The binder covers a mostly helical patch of its target, an actinomycete RidA enamine deaminase of the YjgF/YER057c/UK114 family. The patch combines nonpolar side chains with a run of charged and polar ones leading into a loop.

Target sequence: MTRKIVLGGILEQFERAFANVHATLEHAGGKPTDLVDVTSYLTDIDDYQRNGKAIGQKWREMAGTEYPAMAGIGVTQLWQPEALIEIQGVAYLGDE

Starting antibody Fv: VH: QVQLQESGPGLVAPSQSLSITCTVSGFSLIRYSVNWVRQPPGKGLEWLGMIFVFGKTSYNSALKSRLSISKDNSKSQVFLKMNSLHTDDTARYYCARVKNLAFDYWGQGTTVTVSS VL: DIVLTQSPASLSASVGETVTITCRASGNIGDDLAWYQQKQGKSPQLLVYYADDLADGVPSRFSGSGSGTQYSLKINSLQPDDFGSYYCQHYFSDVWTFGGGTKLEIK

Structure prediction before any mutation:
């Protein structure tokens, strides 16, 4: 049975999704500077844009002012019905 | 409960190195960046540096050559190292969490005295 | 590098008075300015973030204002518990800077 979990608003979901990208990158042995592209998938682009200042402030406090190109893509629904955002990153780790 | 606690050596001789550990609880270092700040006796606050969520570091340009900040996410610990100590480095050293581009929680601080 | 100049460096006032502390930046810093209170022997505590947003639990007699290069912290109707030191702080391009501080003493 899927438990009902309130994921919070767009800012809280952004924080979680952004942290998850970097947790995955760290597990793979990467560093933040290895990210080359970030894509956000959004169920409500207008909601994201209304919160754009707060999201940008959160990004700067988590990752600083140097970060890769980012695109936002509107979708009808994400896998979890309560989800407002999902973030995927592409990283280049080089050969070792 | 969000808490930060600094642990340091207390007394250190000049020219030696300082190491301080900030142990955090009630939040994760994969979600929040942490800063180091010091305050000499009777003086103001001086930012030393930070470590971002993802391991990038930034330092006070005047102290950069002597500072190193690192962390261990699994241990919930942030580390400050300062080399080539002078008596002017005597201060109370704090770690603090970043939220809303401000320091919303601070540790109690630990006093470090640099003396012969 | 941005320099923050706080004034006055010290200030004496009586309970019930209204005081204003100023913080001037050497360049435009936008909204990324915070204010802290530090009581004797204690850690600093956040009062204001984003120039004018009060932190949780901060009494409404505190208010922040300003933009560009000029910022102020106003304390209406001073209480005995308000005496101590106050610091402004900005964040710009991965660097944090504190003002020099203002010591607020009871007259």
């Amino acid at each position: 049975m899927t438990r009902k979990i309130v994921l919070g608003g767009i800012l809280e979901q952004f924080e979680r999704a952004f942290a998850n990208v970097h947790a995955t990158l760290e597990h793979a042995g990467g560093k933040p500077t290895d990210l080359v592209d970030v894509t956000s998938y959004l169920t409500d682009i207008d909601d994201y844009q209304r919160n754009g200042k707060a999201i940008g402030q959160k990004w700067r406090e988590m990752a600083g002012t140097e970060y890769p190109a980012m695109a936002g893509i509107g979708v009808t629904q994400l896998w979890q019905p309560e989800a407002l955002i999902e973030i995927q990153g592409v990283a280049y780790l080089g050969d070792e | 409960q969000v808490q930060l606690q600094e642990s340091g050596p207390g007394l250190v001789a000049p020219s030696q190195s300082l190491s301080i550990t900030c142990t955090v609880s009630g939040f994760s270092l994969i979600r929040y960046s942490v800063n180091w700040v010091r305050q000499p006796p009777g003086k103001g606050l001086e930012w030393l540096g930070m470590i971002f969520v993802f391991g990038k570091t930034s330092y006070n340009s005047a102290l950069k050559s002597r500072l190193s900040i690192s962390k261990d996410n699994s241990k919930s610990q942030v580390f400050l190292k300062m080399n080539s100590l002078h008596t002017d480095d005597t201060a109370r050293y704090y770690c603090a969490r970043v939220k809303n581009l401000a320091f919303d929680y601070w540790g109690q601080g630990t006093t470090v005295t640099v003396s012969s | 590098d941005i320099v923050l100049t706080q004034s006055p460096a010290s200030l004496s006032a009586s309970v019930g008075e209204t005081v204003t502390i100023t913080c001037r930046a050497s360049g435009n810093i936008g909204d990324d300015l915070a204010w802290y209170q530090q009581k004797q022997g204690k850690s600093p505590q956040l009062l204001v973030y984003y120039a004018d947003d009060l932190a949780d639990g901060v009494p409404s007699r505190f208010s922040g204002s300003g933009s560009g290069t000029q910022y102020s912290l106003k304390i209406n109707s001073l209480q005995p518990d308000d005496f101590g030191s106050y610091y402004c702080q900005h964040y710009f391009s991965d660097v944090w800077t504190f003002g020099g501080g203002t010591k607020l003493e009871i007259k």

Numbering is sequential along each chain. Binder residues are marked HC (heavy chain) or LC (light chain), and unmarked residues are the target's. Each trial is compared with the parent, the best design up to that point. All structures and outcomes are computed, and none has been confirmed by experiment.

## Trial 1

What happens to binding with HC V53L/F54W/K99R and LC S93Q? It is predicted to stay roughly the same.

In CDR-H2, HC Leu53 still rests on Met62, but its backbone hydrogen bond moves from that residue to His22. HC Trp54 keeps the phenylalanine's contacts with Phe18, His22, Pro32 and Ala63, and adds Leu35. HC Arg99 forms a salt bridge with Glu15 but sits near the like-charged Lys58, while LC position 93 remains peripheral. Gains and costs may cancel, and the parent stays.

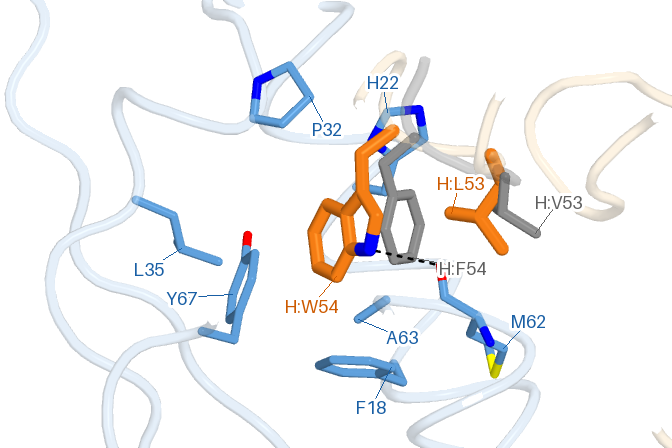
HC F54W/V53L near Phe18, His22, Pro32 and Met62, with old side chains gray, new ones orange and target residues blue. Each close-up shows one of several predicted models, with close polar atoms joined by dashes; only those that persist from model to model count as bonds in the text.

## Trial 2

Does HC F54S improve complementarity with the target? No, predicted binding worsens.

HC Phe54 lies against the largely nonpolar cluster of Phe18, His22, Pro32 and Ala63. The serine variant cannot be placed reliably, probably because a small polar group leaves that surface uncovered. The change is dropped.

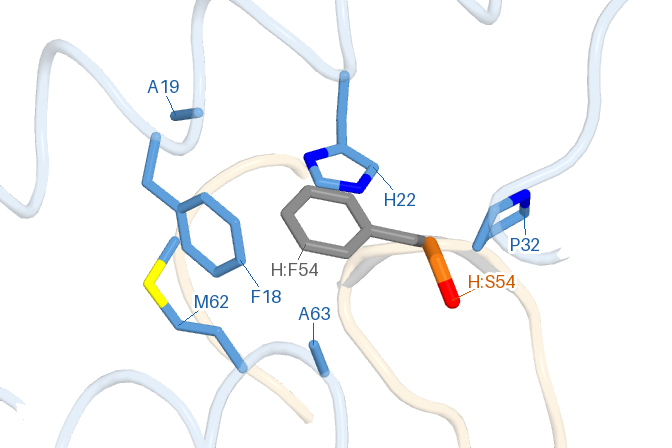
HC F54S, laid onto the parent's pose, near Phe18, His22, Pro32 and Ala63.

## Trial 3

Would HC M50F hurt how the binder sticks to the target? Yes, it is predicted to hurt.

HC Met50, in CDR-H2, only grazes Glu61, yet the variant has no dependable binding geometry. So faint a contact does not explain the loss, though a rigid ring might crowd neighboring loops. Methionine stays.

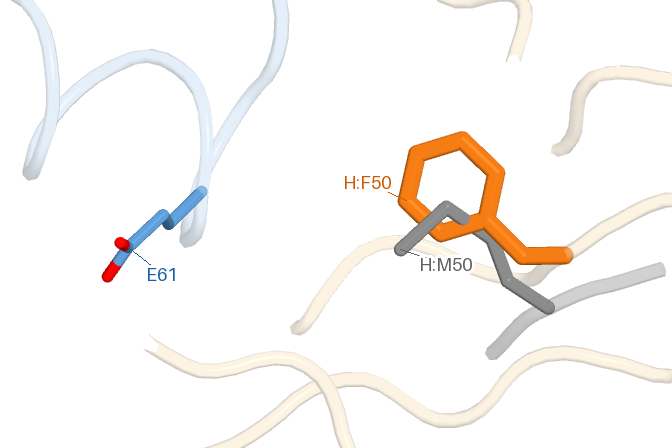
HC M50F beside Glu61.

## Trial 4

Following HC N100A, how does the binder compare with its parent? It is expected to bind worse.

HC Asn100, in CDR-H3, hydrogen-bonds to Glu61 through its backbone. Alanine could in principle do the same, but the modelled complex becomes uncertain. A larger side chain may help support the loop, and the change is discarded.

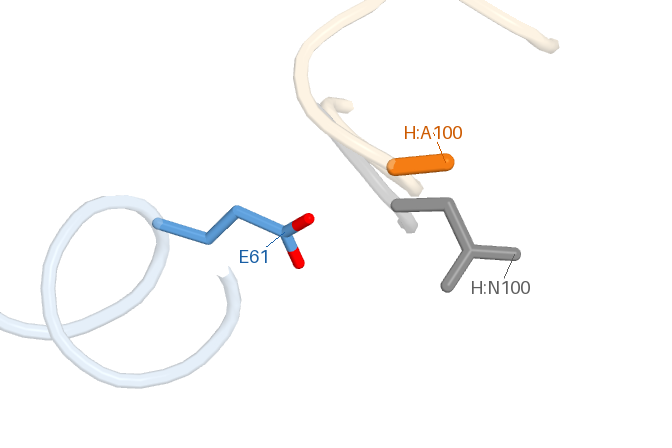
HC N100A beside Glu61.

## Trial 5

What is the consequence of LC S93T? Predicted binding is enhanced.

LC Ser93, in CDR-L3, just brushes Thr65, and threonine makes no consistent contact with the target. The contacts therefore leave the gain unexplained, although a branched side chain might steady the loop. This variant becomes the parent.

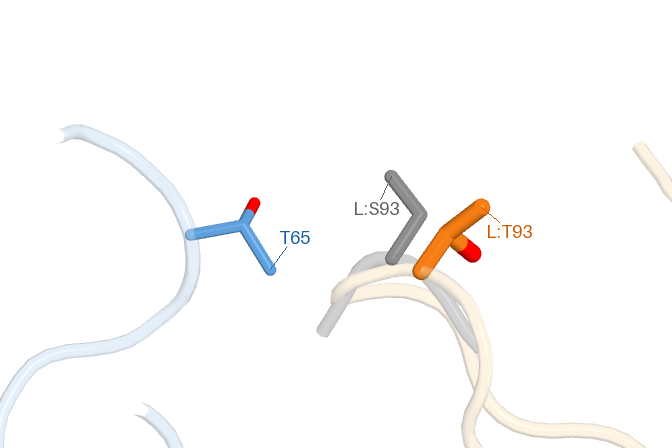
LC S93T near Thr65.

## Trial 6

Is HC F52L/L101W with LC D32N/Y91E neutral for binding? No, it is predicted to be highly detrimental.

In the parent, HC Phe52 lies along Arg60 through Gly64. HC Leu101 presses against Gln57, Arg60 and Glu61, with a backbone hydrogen bond to Glu61. LC Asp32 forms a salt bridge with Arg60, which LC Tyr91 lightly touches.

The variant yields no trustworthy arrangement. Lost rings, added bulk and a neutralized salt bridge could all contribute, so no single change can be blamed. None is kept.

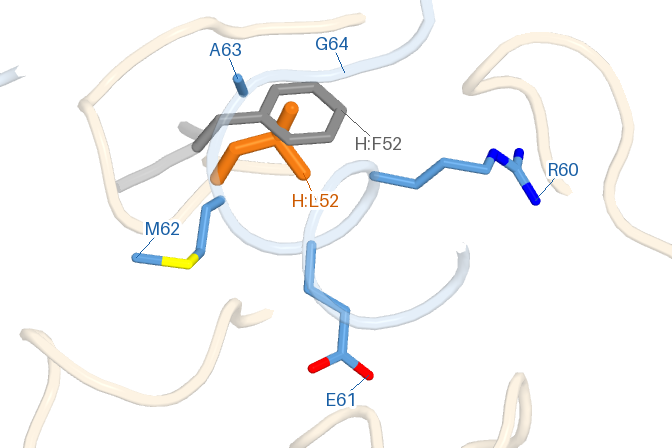
HC F52L beside the stretch from Arg60 to Gly64.

## Trial 7

What happens with HC S33N/F52A/L101N and LC Y50L? Predicted binding gets much weaker.

These changes disturb HC Ser33's hydrogen bond to the Glu61 backbone, the packing of HC Phe52 and HC Leu101, and LC Tyr50's contact with Lys53 and Gln57. No convincing complex emerges. Losing so much packing together is a plausible cause, and the parent stands.

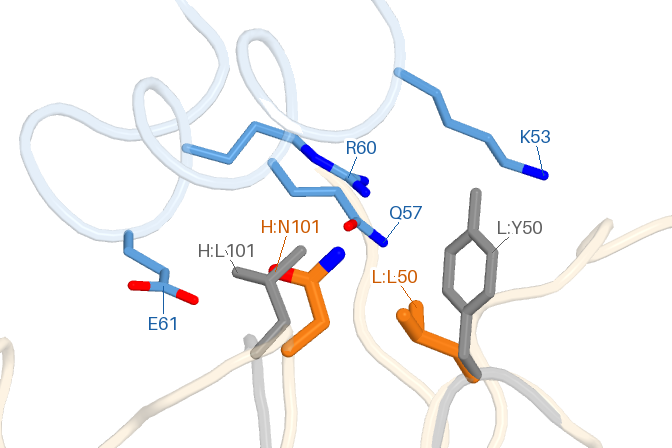
HC L101N and LC Y50L, laid onto the parent's pose, near Lys53, Gln57, Arg60 and Glu61.

## Trial 8

Does HC S33G/V98S/N100L with LC D32E improve complementarity? Yes, predicted binding improves.

HC Leu100 preserves the backbone bond to Glu61 and adds packing against Gln57 and Lys58, whose side-chain methylenes suit a nonpolar partner. HC Gly33 gives up serine's hydrogen bond, and HC Ser98 touches Glu61 more lightly than valine does. LC Glu32 maintains the Arg60 salt bridge.

Nearby, HC Val53 gains contact with Glu61 while HC Phe52 leaves Met62 and Ala63. The smaller residues may let the loops resettle, but the credit belongs to the set, and all four carry forward.

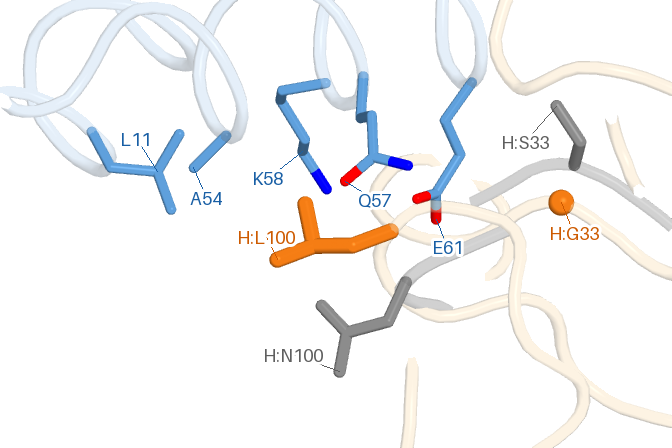
HC N100L/S33G near Gln57, Lys58 and Glu61.

## Trial 9

Would HC F54T hurt binding? Yes, it is predicted to hurt badly.

HC Phe54 now covers Phe18, Ala19, His22, Pro32, Met62 and Ala63, and shares a backbone hydrogen bond with Met62. With threonine, the binder's placement becomes uncertain. Since serine also loses ground and tryptophan is tolerated in combination, this site appears to need a large aromatic group. Phenylalanine stays.

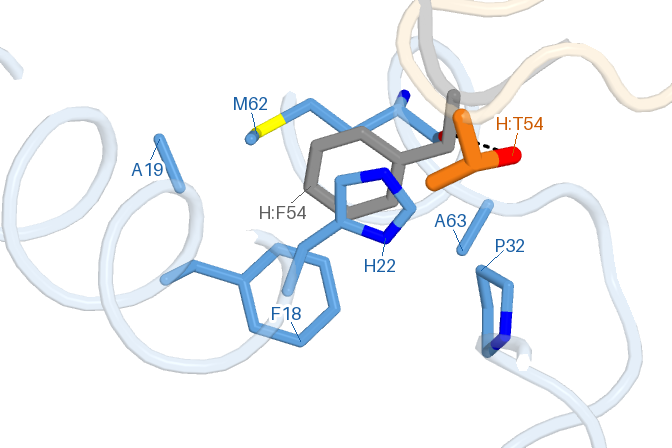
HC F54T near Phe18, Ala19, His22, Pro32, Met62 and Ala63.

## Trial 10

Following LC Y50D, how does the binder compare with its parent? It is predicted to bind better.

In CDR-L2, tyrosine's packing on Lys53 and Gln57 gives way to an aspartate hydrogen bond with Gln57. LC Glu32 also gains a bond to Gln57, while LC Thr93 loses a backbone bond to Arg60. A short acid plausibly suits this polar, positively charged edge. The change is adopted.

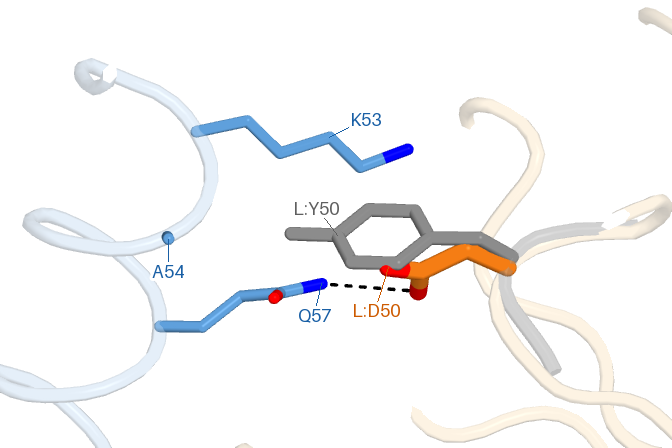
LC Y50D near Lys53, Ala54 and Gln57.

## Trial 11

What is the consequence of HC F52H? The modelled binding is enhanced.

Phenylalanine rests against Arg60, Glu61 and Gly64, whereas histidine hydrogen-bonds to the backbone of Arg60 and Glu61. It probably helps by keeping a flat ring while supplying polar partners for exposed main chain. LC Asp94 loses contact with Thr65, but the variant becomes the parent.

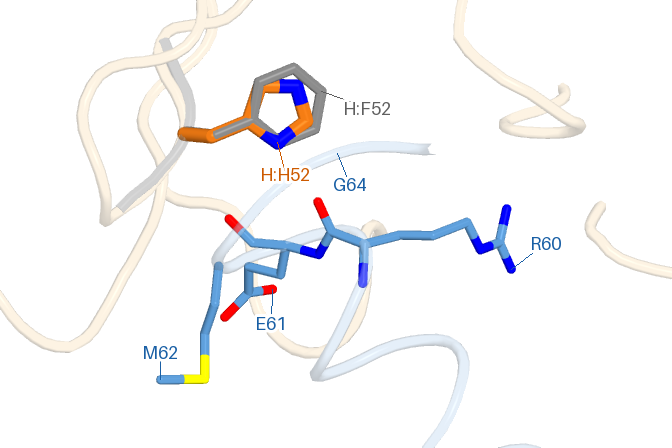
HC F52H near Arg60, Glu61, Met62 and Gly64.

## Trial 12

Is LC F92Y neutral for binding? Yes, it is predicted to be about neutral.

Either ring in CDR-L3 only skims Arg60, so the added hydroxyl seems to have little to do. HC Ser98 picks up a hydrogen bond to Glu61 without a clear overall benefit. The parent is retained.

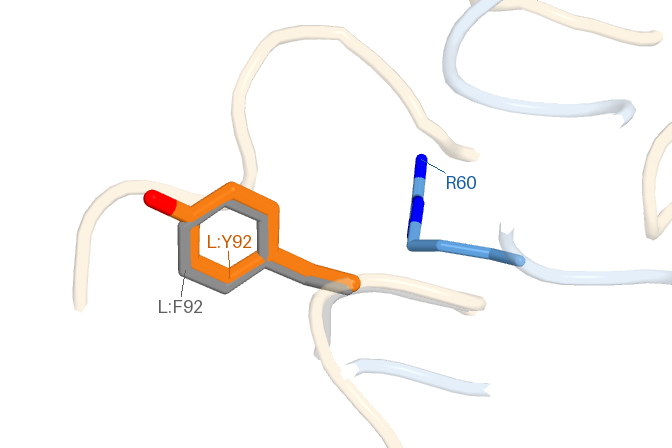
LC F92Y beside Arg60.

## Trial 13

What happens if we go with LC E32D? Very little, as predicted binding is roughly unchanged.

In CDR-L1, the shorter acid keeps the Arg60 salt bridge and trades its Gln57 hydrogen bond for a salt bridge with Lys53. Charge seems to matter more than length here, which suggests that LC D32E contributes little to trial 8. Glutamate stays.

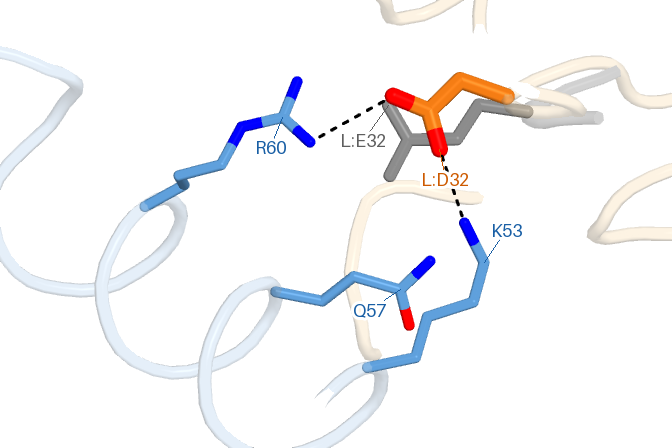
LC E32D near Lys53, Gln57 and Arg60.

## Trial 14

Does HC S98V improve complementarity? No, predicted binding worsens.

Both residues sit against Glu61, but restoring valine costs HC Leu101 its backbone hydrogen bond to that glutamate. The branched side chain may crowd the site in this parent, although the starting design accommodates both valine and the bond. Serine is kept.

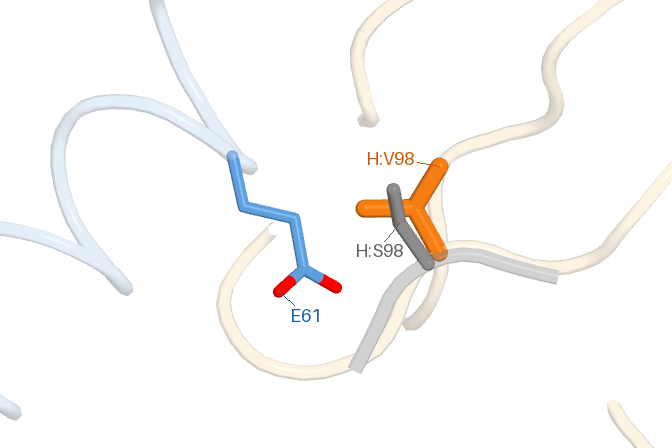
HC S98V beside Glu61.

## Trial 15

Would LC Y91F hurt binding? Yes, the predicted loss is large.

LC Tyr91 hydrogen-bonds to Arg60 through its backbone, while phenylalanine merely lies against it. HC Met50 loses contact with Glu61, HC Leu100 leaves Lys58, and HC Leu101 loses its Glu61 bond. New salt bridges from HC Lys56 to Glu66 and LC Asp50 to Lys53 do not compensate. The hydroxyl makes no evident target contact, so it may instead help position the loops. Tyrosine stays.

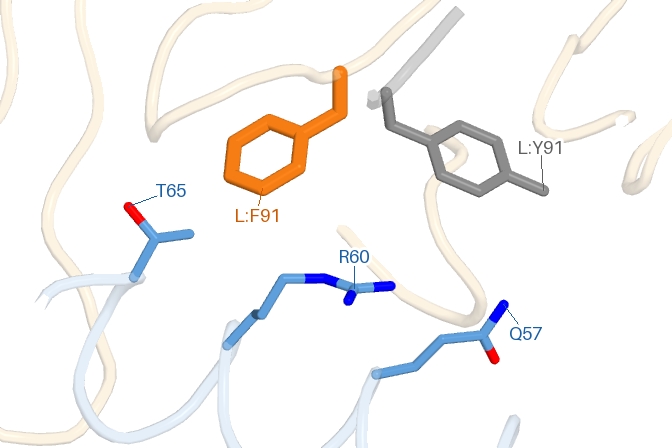
LC Y91F near Gln57, Arg60 and Thr65.

## What the target wants

The best design comes from trial 11 and carries HC S33G/F52H/V98S/N100L and LC D32E/Y50D/S93T. It is predicted to bind far better than the starting design, with a confidently modelled interface.

Final sequences: VH: QVQLQESGPGLVAPSQSLSITCTVSGFSLIRYGVNWVRQPPGKGLEWLGMIHVFGKTSYNSALKSRLSISKDNSKSQVFLKMNSLHTDDTARYYCARSKLLAFDYWGQGTTVTVSS VL: DIVLTQSPASLSASVGETVTITCRASGNIGDELAWYQQKQGKSPQLLVYDADDLADGVPSRFSGSGSGTQYSLKINSLQPDDFGSYYCQHYFTDVWTFGGGTKLEIK

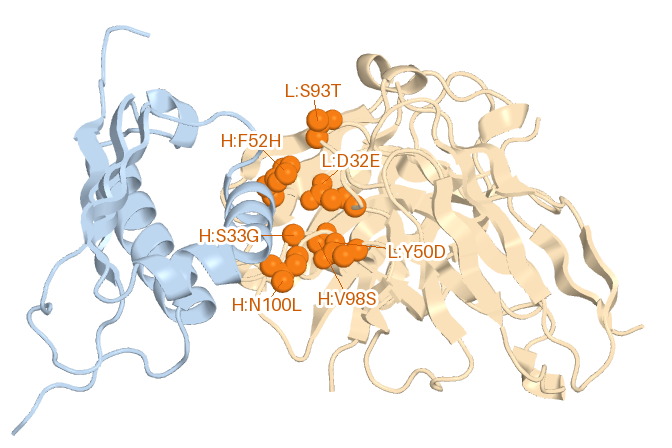
The final complex, with the target pale blue, the binder pale orange and side chains that differ from the start as orange spheres.

The predictions favor a large aromatic at HC 54 to cover the surface around Phe18, His22 and Pro32. Around Arg60 and Glu61, they favor histidine at HC 52 for bonding to the target's backbone and a small serine at HC 98. Leucines at HC 100 and 101 pack along this helix while their backbones hold Glu61.

On the light chain, the predictions favor aspartate at LC 50 for Gln57, either acid at LC 32 for Arg60, tyrosine at LC 91 and threonine at LC 93.

They disfavor small polar residues at HC 54, phenylalanine at HC 50 or LC 91, alanine at HC 100, and changing HC 52 and 101 together in the combinations tried. Extra salt bridges appear to be a poor trade for the hydrogen bonds to Arg60 and Glu61.